# Fitting an antibody Fv to a Spo0E family protein

The surface this antibody Fv covers is mostly helical, with a short stretch of loop, and mixes exposed hydrophobic side chains with charged and polar ones. It belongs to an aspartyl-phosphate phosphatase Spo0E family protein from Clostridiaceae. All structures and binding effects described here are computed predictions, with no laboratory measurement behind them.

Target: MSKQKELKEQIIELRNKMHIIIESKNDLLDYEVLSISQQLDHLLNEYYDVLSHIKNIKNIKKSSLEKFNR

Starting Fv: VH: EVQLQQSGAELVKPGASVKLSCTSSGFSISKYTMQWVKQRPEEGLEWIGRINVKNGKIKYDPKFQGKATITVDTSSNTAYLQLNSLTSEDTALYYCTRGLYYSPDEKEYWGQGTLVTVSA VL: DIQMTQSPASLSASVGETVTITCRASGNIHNFLSWFQQKQGKSPQLLVYSAFILEDGVPSRFSGSGSGTQYSLKINSLQPEDFGTYYCQHDFVFPYTFGGGTKLEIK

Predicted complex (target, then binder):
């Protein structure tokens, strides 16, 4: 399973957990709400980094191919 | 294949009530959250509310409290939206949607919409 | 209630251009932000959720960004099929409000 897919699964799981917590409560200062928000922020940053890294590798391969074909 | 099939267009008089249906296939609504969205012709999208069918909890936008009632019938795999005390402001296209993700392999789905026209 | 302010309200652009649509939330929504495309006469379609994550089947020329109260949808290399109306929506706390929409017209 790719790192990207693993992170996506974890993000969706925490999003669902947050939705359930907010459904029962509407208290944004709740410890559990704050904890999940921090975990989600971390996972989303990591997901963004993985996407940026994949994009950079694609650009390097394209540049290398163009150089080879010259 | 997942589908949300909504009931046909409604032409109703002011002060009446109407009950719209959204029948799902390809999944059981009992495991999901179902939502309703309003769109008037010159306006954008408005969130009406949702029902978490797994636990039965319903949430509405305060603007639709008393106007809208969301129910489900799990045996027929159908969600309903009842609109009460209809006025011209209720003339709109109404969508049902399965909008919350429960796994990365699932998608958001929308019904085709039901047009409600409130006319004297 | 958290309100979503979307801008611009309308936008004209040529095929091949890059456009950016923005949404501002009146409070922190912690990346619980989705972008939808609605073509005339069709149901809305999800493009992006969790501020960054593309729905399966959405072209990679679409990308989401932002955090806290400021979010953007970027469309690179605009195509004829991209015209329509775009909406943001948050799903953090109830009610799950939409932005006012951005009508994208191709020159």
């Amino acid at each position: 399973m790719s790192k990207q897919k693993e992170l996506k699964e974890q993000i969706i799981e925490l999003r669902n957990k947050m939705h359930i917590i907010i459904e029962s409560k509407n208290d944004l200062l709740d410890y559990e709400v704050l904890s999940i928000s921090q975990q989600l922020d971390h996972l989303l940053n990591e997901y963004y980094d993985v996407l940026s890294h994949i994009k950079n590798i694609k650009n390097i391969k394209k540049s290398s191919l163009e150089k080879f074909n010259r | 294949e997942v589908q949300l099939q909504q009931s046909g267009a409604e032409l109703v008089k002011p002060g009446a009530s109407v009950k719209l249906s959204c029948t799902s296939s390809g999944f059981s609504i009992s495991k999901y959250t179902m939502q309703w969205v309003k769109q008037r012709p010159e306006e954008g999208l408005e969130w009406i509310g949702r029902i978490n069918v797994k636990n039965g909890k319903i949430k509405y936008d305060p603007k639709f409290q008393g106007k809208a009632t969301i129910t489900v019938d799990t045996s027929s795999n159908t969600a309903y939206l009842q609109l009460n005390s209809l006025t011209s402001e209720d003339t709109a296209l109404y969508y049902c949607t399965r909008g919350l993700y429960y796994s990365p392999d699932e998608k958001e789905y929308w019904g085709q919409g039901t047009l409600v026209t409130v006319s004297a | 209630d958290i309100q979503m302010t979307q801008s611009p309200a309308s936008l004209s652009a040529s095929v091949g251009e890059t456009v950016t649509i923005t949404c501002r939330a009146s409070g922190n929504i912690h990346n619980f932000l989705s972008w939808f495309q609605q073509k005339q006469g069709k149901s809305p379609q999800l493009l992006v959720y969790s501020a960054f994550i593309l729905e399966d089947g959405v072209p990679s020329r679409f990308s989401g960004s932002g955090s806290g109260t400021q979010y953007s949808l970027k469309i690179n290399s605009l195509q004829p099929e991209d015209f329509g109306t775009y909406y943001c929506q948050h799903d953090f706390v109830f009610p799950y409000t939409f932005g006012g929409g951005t009508k994208l017209e191709i020159k």

Numbering runs sequentially along each chain. Antibody residues carry VH or VL, and all others belong to the target. Each variant is built on, and compared with, the baseline: the best design so far.

At the outset, CDR-H2 surrounds E23 with polar side chains, and CDR-H3 lies along the helix from K8 to H19. The light chain spans that helix and the one bearing L40 and L44, with VL D91 engaging R15 and H19.

## 1. VL N31F

VL N31F is predicted to be affinity-neutral. The CDR-L1 asparagine rests against L44, while phenylalanine reaches D41 as well, and VL F52 picks up Y47. The broader contact brings no clear benefit here, so the starting design remains the baseline.

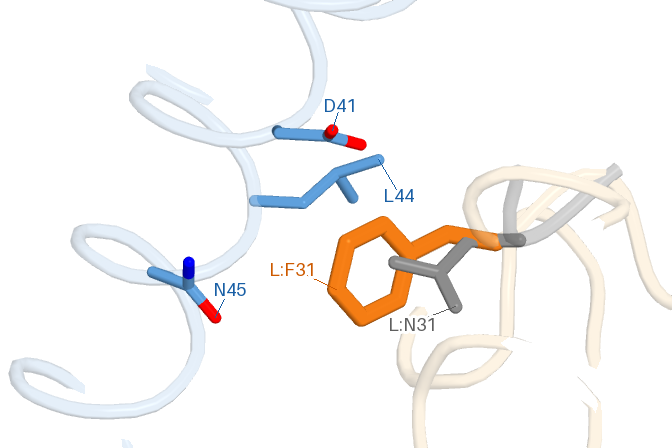
VL N31F beside D41, L44 and N45, with the old side chain gray, the new one orange and target residues blue. These views use one predicted model apiece and draw its polar contacts as dashes; some don't hold up in repeat predictions, and the text doesn't count them.

## 2. VL S50Y

For VL S50Y, the predicted outcome is a loss of affinity. This CDR-L2 serine hydrogen-bonds to R15. Tyrosine gives up that bond to lie against I11, R15, L40 and L44, and VH P104 loses K8. The long side chain may crowd the site despite its extra contacts. Serine stays.

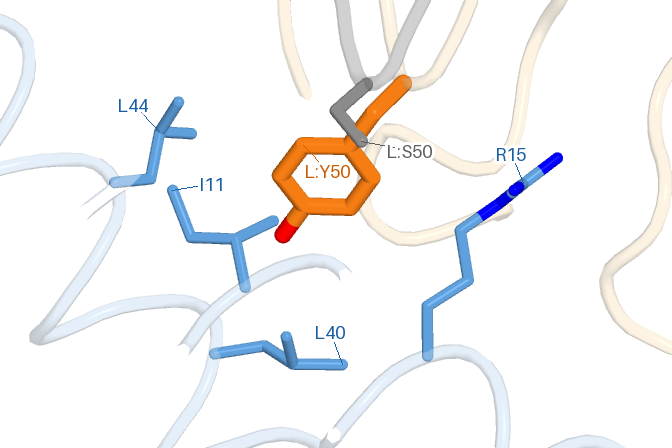
VL S50Y with I11, R15, L40 and L44.

## 3. VL F52L

VL F52L strengthens predicted binding. Phenylalanine at this CDR-L2 position touches L44 and Y48, whereas leucine keeps only L44. A smaller aliphatic group may settle more comfortably against the helix, though the contacts alone do not explain the gain. This becomes the baseline.

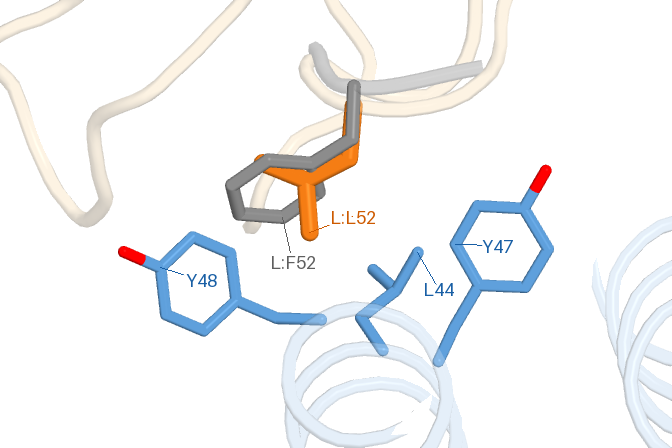
VL F52L with L44, Y47 and Y48.

## 4. VH K107P

Set against the baseline, VH K107P is inferior in modelled binding. Neither residue at this CDR-H3 position holds a steady contact with the target, yet VH K59 loses its packing and backbone hydrogen bond at E23. Proline restricts the backbone, so the effect may travel through loop shape. Lysine is retained.

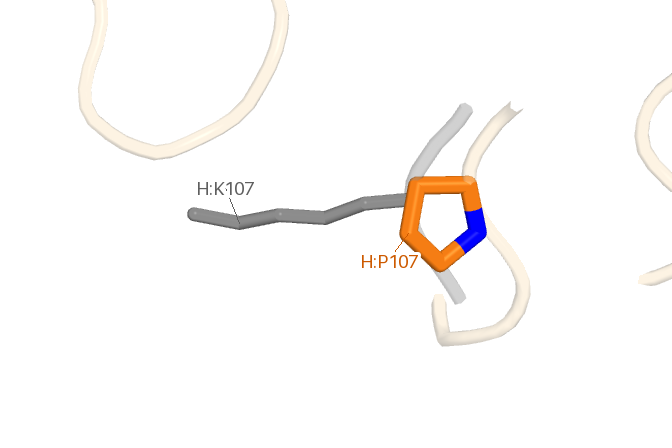
VH K107P, with no target residue near enough to draw.

## 5. VL S50H and VL I53T

Together, VL S50H and VL I53T are computed to be affinity-neutral. In CDR-L2, histidine keeps the hydrogen bond to R15 and also packs against it, while threonine abandons the isoleucine's contacts with K8, I11 and Y47.

VL N28 and VL H30 gain hydrogen bonds to D41, but VH Y101 loses its backbone bond to N16, VL Y49 leaves I12, and VL L52 leaves L44. Gains and losses may cancel, and neither substitution is kept.

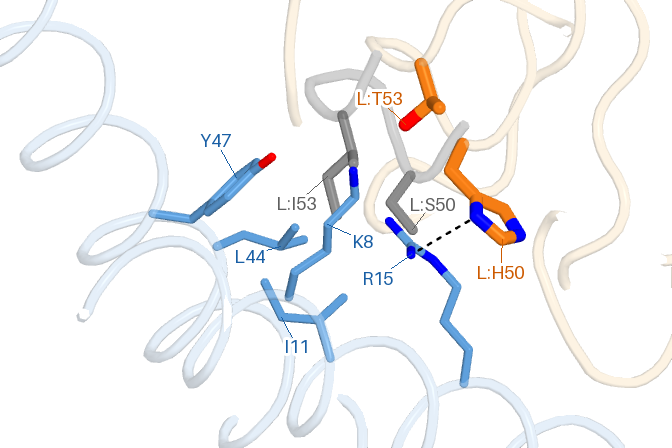
VL S50H and VL I53T with K8, I11, R15, L44 and Y47.

## 6. VL N31F

With VL L52 now in place, the predicted outcome of VL N31F is a gain of affinity. The ring again extends the asparagine's L44 contact to D41. This time VL H30 also hydrogen-bonds to D41, VH L100 packs against H19, and the VH Y102 backbone bonds to N16.

VL positions 31 and 52 both face L44, so shrinking one may let a ring at the other sit better. The substitution joins the baseline.

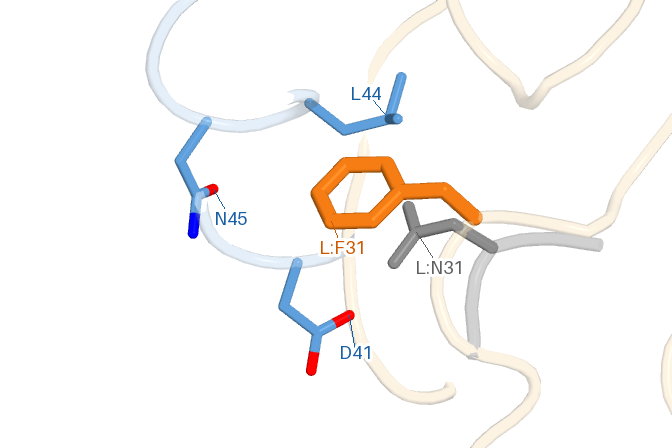
VL N31F with D41, L44 and N45.

## 7. VH K57N

VH K57N preserves predicted binding. Both side chains pack against E23 from CDR-H2, and VL F92 adds a contact with V33. The lysine makes no salt bridge, which may be why its charge is dispensable. The baseline is unchanged.

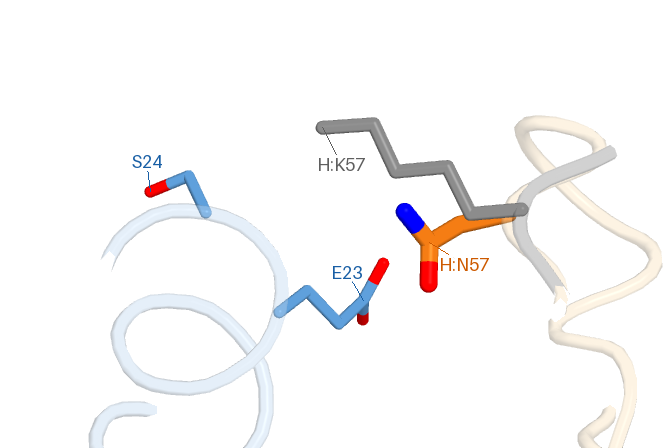
VH K57N with E23 and S24.

## 8. VH L100N

VH L100N is indistinguishable from the baseline in modelled binding. The CDR-H3 leucine lies against H19, which asparagine only grazes, and the VH Y102 backbone bond to N16 disappears. Neither contact seems decisive here. Leucine stays.

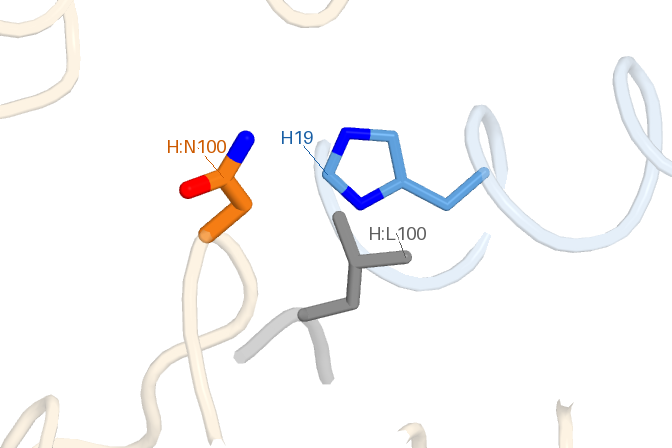
VH L100N with H19.

## 9. VH K57N and VL H30R

Combining VH K57N with VL H30R is predicted to be affinity-reducing. VH N57 still touches E23. In CDR-L1, arginine keeps the S37 contact but replaces the histidine's packing and hydrogen bond at D41 with a salt bridge. VH K59 stops packing on E23, and VL L52 leaves Y47.

Since VH K57N alone is neutral, arginine is the likelier cause: an exposed salt bridge may not repay the loss of a compact, well-seated ring. The pair is dropped.

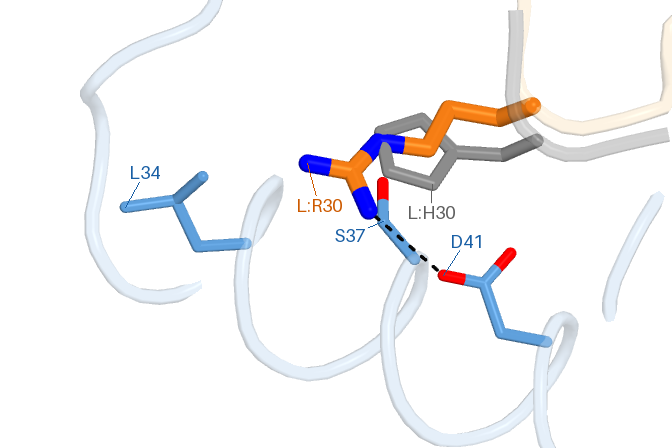
VL H30R with L34, S37 and D41.

## 10. VL H30M and VL F92L

For VL H30M with VL F92L, the prediction is a loss of affinity. Methionine touches S37 but lacks the histidine's polar ring and loses D41. In CDR-L3, leucine keeps L28 and trades M18 for I22. Farther away, VH N52 and VH N55 lose their hydrogen bonds to E23. This variant cannot separate the two substitutions, and neither is adopted.

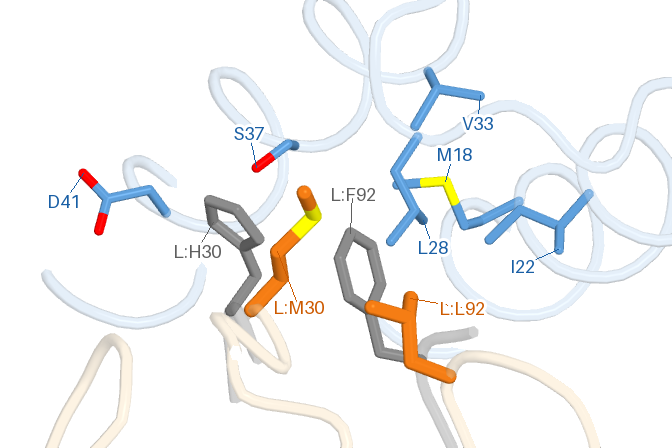
VL H30M and VL F92L with M18, I22, L28, V33, S37 and D41.

## 11. VL F31M

VL F31M weakens predicted binding. Methionine retains L44 but loses D41, and neighboring VL H30 loses its own packing and hydrogen bond there. Hydrophobicity alone seems insufficient; the flat ring may help position CDR-L1. Phenylalanine stays.

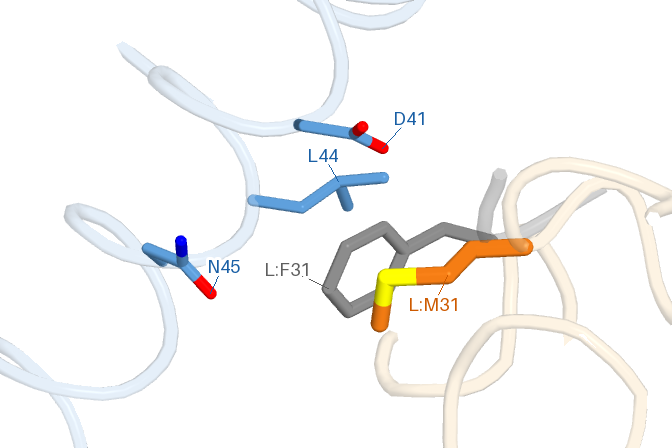
VL F31M with D41, L44 and N45.

## 12. VH S103T and VL F32Y

The variant carrying VH S103T and VL F32Y is far inferior to the baseline in modelled binding. The CDR-H3 serine only brushes I12, and threonine has no steady contact. In CDR-L1, tyrosine keeps the phenylalanine's contacts with R15, M18 and L40 but loses H19.

VL D91 also loses a hydrogen bond to H19. CDR-H3 shifts its contacts, with VH Y101 replacing VH L100 on H19 and new packing at I12 and I20. The added hydroxyl may fit poorly, but threonine could contribute too. Both are discarded.

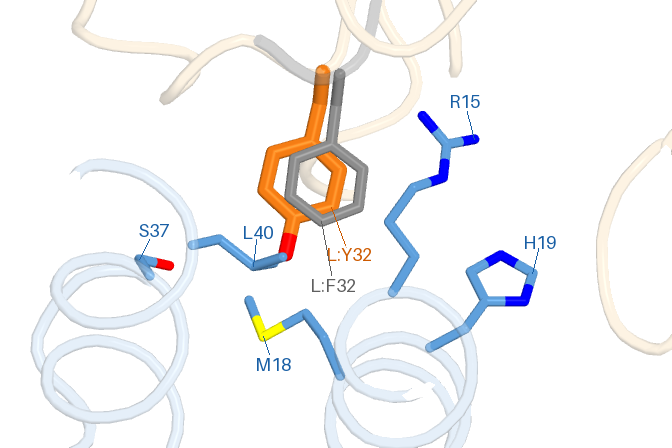
VL F32Y with R15, M18, H19, S37 and L40.

## 13. VH N55Y

VH N55Y is predicted to be strongly affinity-reducing. The CDR-H2 asparagine hydrogen-bonds to E23, whereas tyrosine finds no steady contact, and VH K59 lets go of E23 too. A bulky ring probably disrupts the polar cluster around this glutamate. Asparagine is retained.

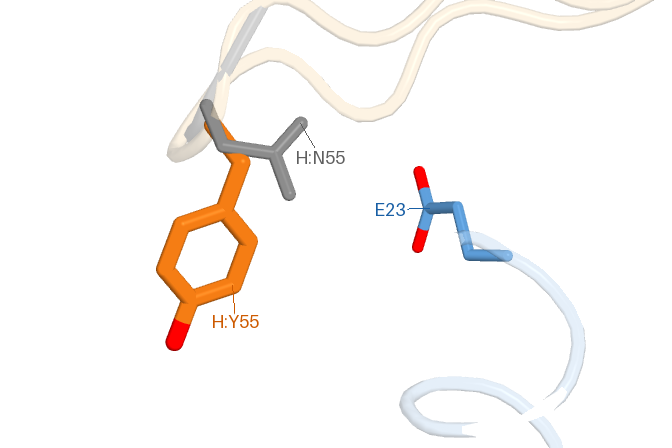
VH N55Y with E23.

## 14. VL H30F and VL F32P

VL H30F with VL F32P gives a large predicted loss of affinity. VL F30 touches L34 and S37 but cannot supply the histidine's hydrogen bond to D41. Proline keeps only M18, surrendering R15, H19 and L40. VL S50 loses its bond to R15, while VL F92 gains V33. Lost contacts and a constrained CDR-L1 backbone could both matter. The baseline stands.

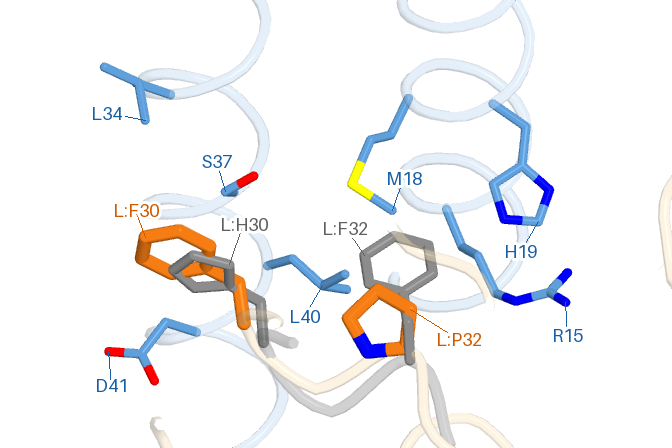
VL H30F and VL F32P with R15, M18, H19, L34, S37, L40 and D41.

## 15. VH P104Y

VH P104Y leaves predicted binding about the same. The CDR-H3 proline packs against I12, while tyrosine merely skims I12 and E13, and the VH Y102 backbone bond to N16 is lost. This edge of the interface appears tolerant. Proline stays.

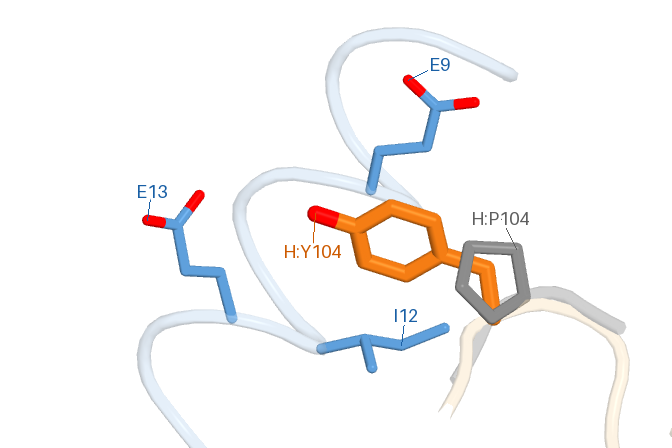
VH P104Y with E9, I12 and E13.

## 16. VL F32Y and VL F94L

Compared with the baseline, VL F32Y with VL F94L is far inferior in modelled binding. Tyrosine keeps R15, M18, H19 and L40, but the CDR-L3 leucine loses the phenylalanine's hold on I22 and N26. VH K59 releases E23, and VL D91 again loses a hydrogen bond to H19.

That bond fails in both variants containing VL Y32, which casts suspicion on the hydroxyl, although it is never tested alone. Neither substitution is kept.

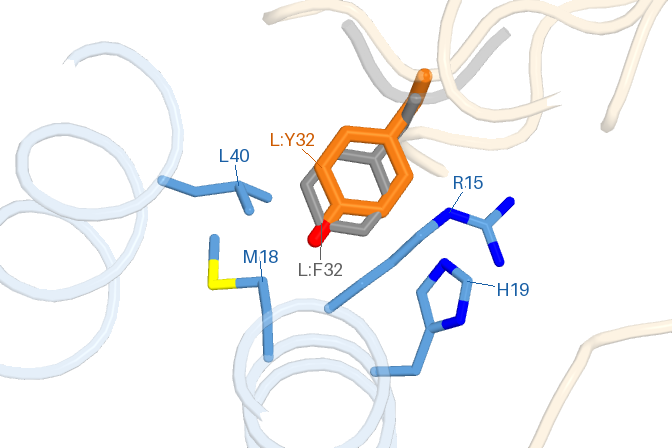
VL F32Y with R15, M18, H19 and L40.

## 17. VH Y101H and VL F32L

Together, VH Y101H and VL F32L are predicted to be affinity-enhancing. The CDR-H3 tyrosine only grazes N16, whereas histidine makes a backbone hydrogen bond to R15. VL L32 keeps R15 and L40 but gives up M18 and H19.

VH L100 moves from H19 to R15, VL D91 packs against H19, and VL F92 reaches I22. The variant comes out ahead even though R15 loses its hydrogen bond with VL S50 and its salt bridge with VL D91. Smaller side chains may let the loops settle around this helix, but neither substitution can be credited alone. Both enter the baseline.

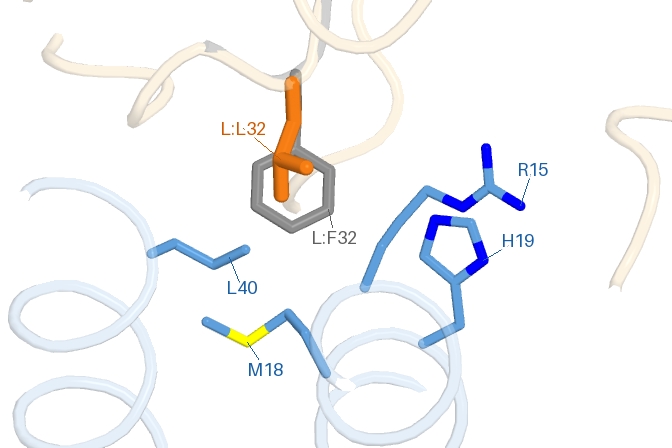
VL F32L with R15, M18, H19 and L40.

## 18. VL F92L

For VL F92L, the prediction is no change in affinity. Phenylalanine covers M18, I22, L28 and V33, while leucine keeps M18 and L28. A smaller hydrophobe apparently suffices, which hints that VL H30M drove the loss in variant 10, albeit on a different baseline. Phenylalanine is retained.

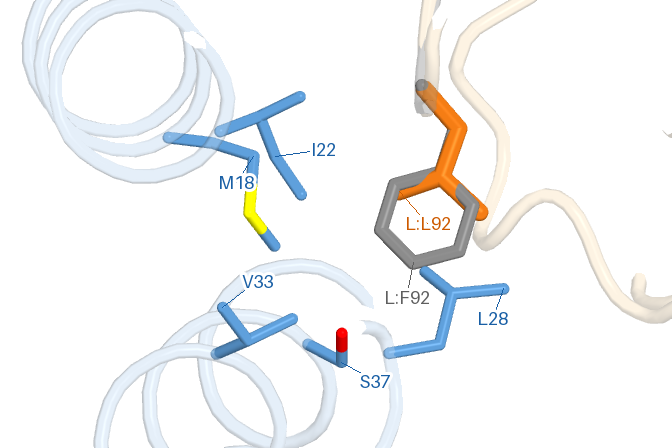
VL F92L with M18, I22, L28, V33 and S37.

## The best design

The best design is variant 17, carrying VH Y101H and VL N31F, F32L and F52L. Its interface is confidently modelled, and its predicted binding is far better than that of the starting Fv.

Final Fv: VH: EVQLQQSGAELVKPGASVKLSCTSSGFSISKYTMQWVKQRPEEGLEWIGRINVKNGKIKYDPKFQGKATITVDTSSNTAYLQLNSLTSEDTALYYCTRGLHYSPDEKEYWGQGTLVTVSA VL: DIQMTQSPASLSASVGETVTITCRASGNIHFLLSWFQQKQGKSPQLLVYSALILEDGVPSRFSGSGSGTQYSLKINSLQPEDFGTYYCQHDFVFPYTFGGGTKLEIK

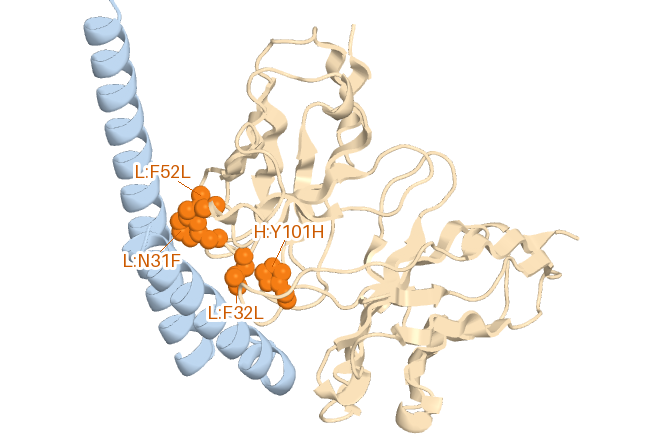
The final complex, with the target pale blue, the Fv pale orange and the side chains that differ from the start as orange spheres.

## What this target wants

Around E23, the predictions favor a polar cluster: a salt bridge from VH R50 and hydrogen bonds from VH N52, N55 and K59. Several variants with weaker predicted binding lose part of this network, even through distant substitutions.

At D41 and L44, they favor a hydrogen-bonding histidine at VL 30 and phenylalanine at VL 31, paired with leucine at VL 52. Around R15 and H19, they favor VL L32 together with VH H101, with VL D91 still bonded to H19. The hydrophobic patch at M18 and L28 accepts phenylalanine or leucine at VL 92, and the best design keeps VL F94 against I22 and N26.

The predictions argue against tyrosine at VL 50 or VH 55, methionine at VL 31 and proline at VH 107. Replacing VL H30 or VL F94, or putting tyrosine or proline at VL 32, also looks unfavorable, though only paired substitutions support this. Across this surface, fit appears to matter more than added bulk or contact.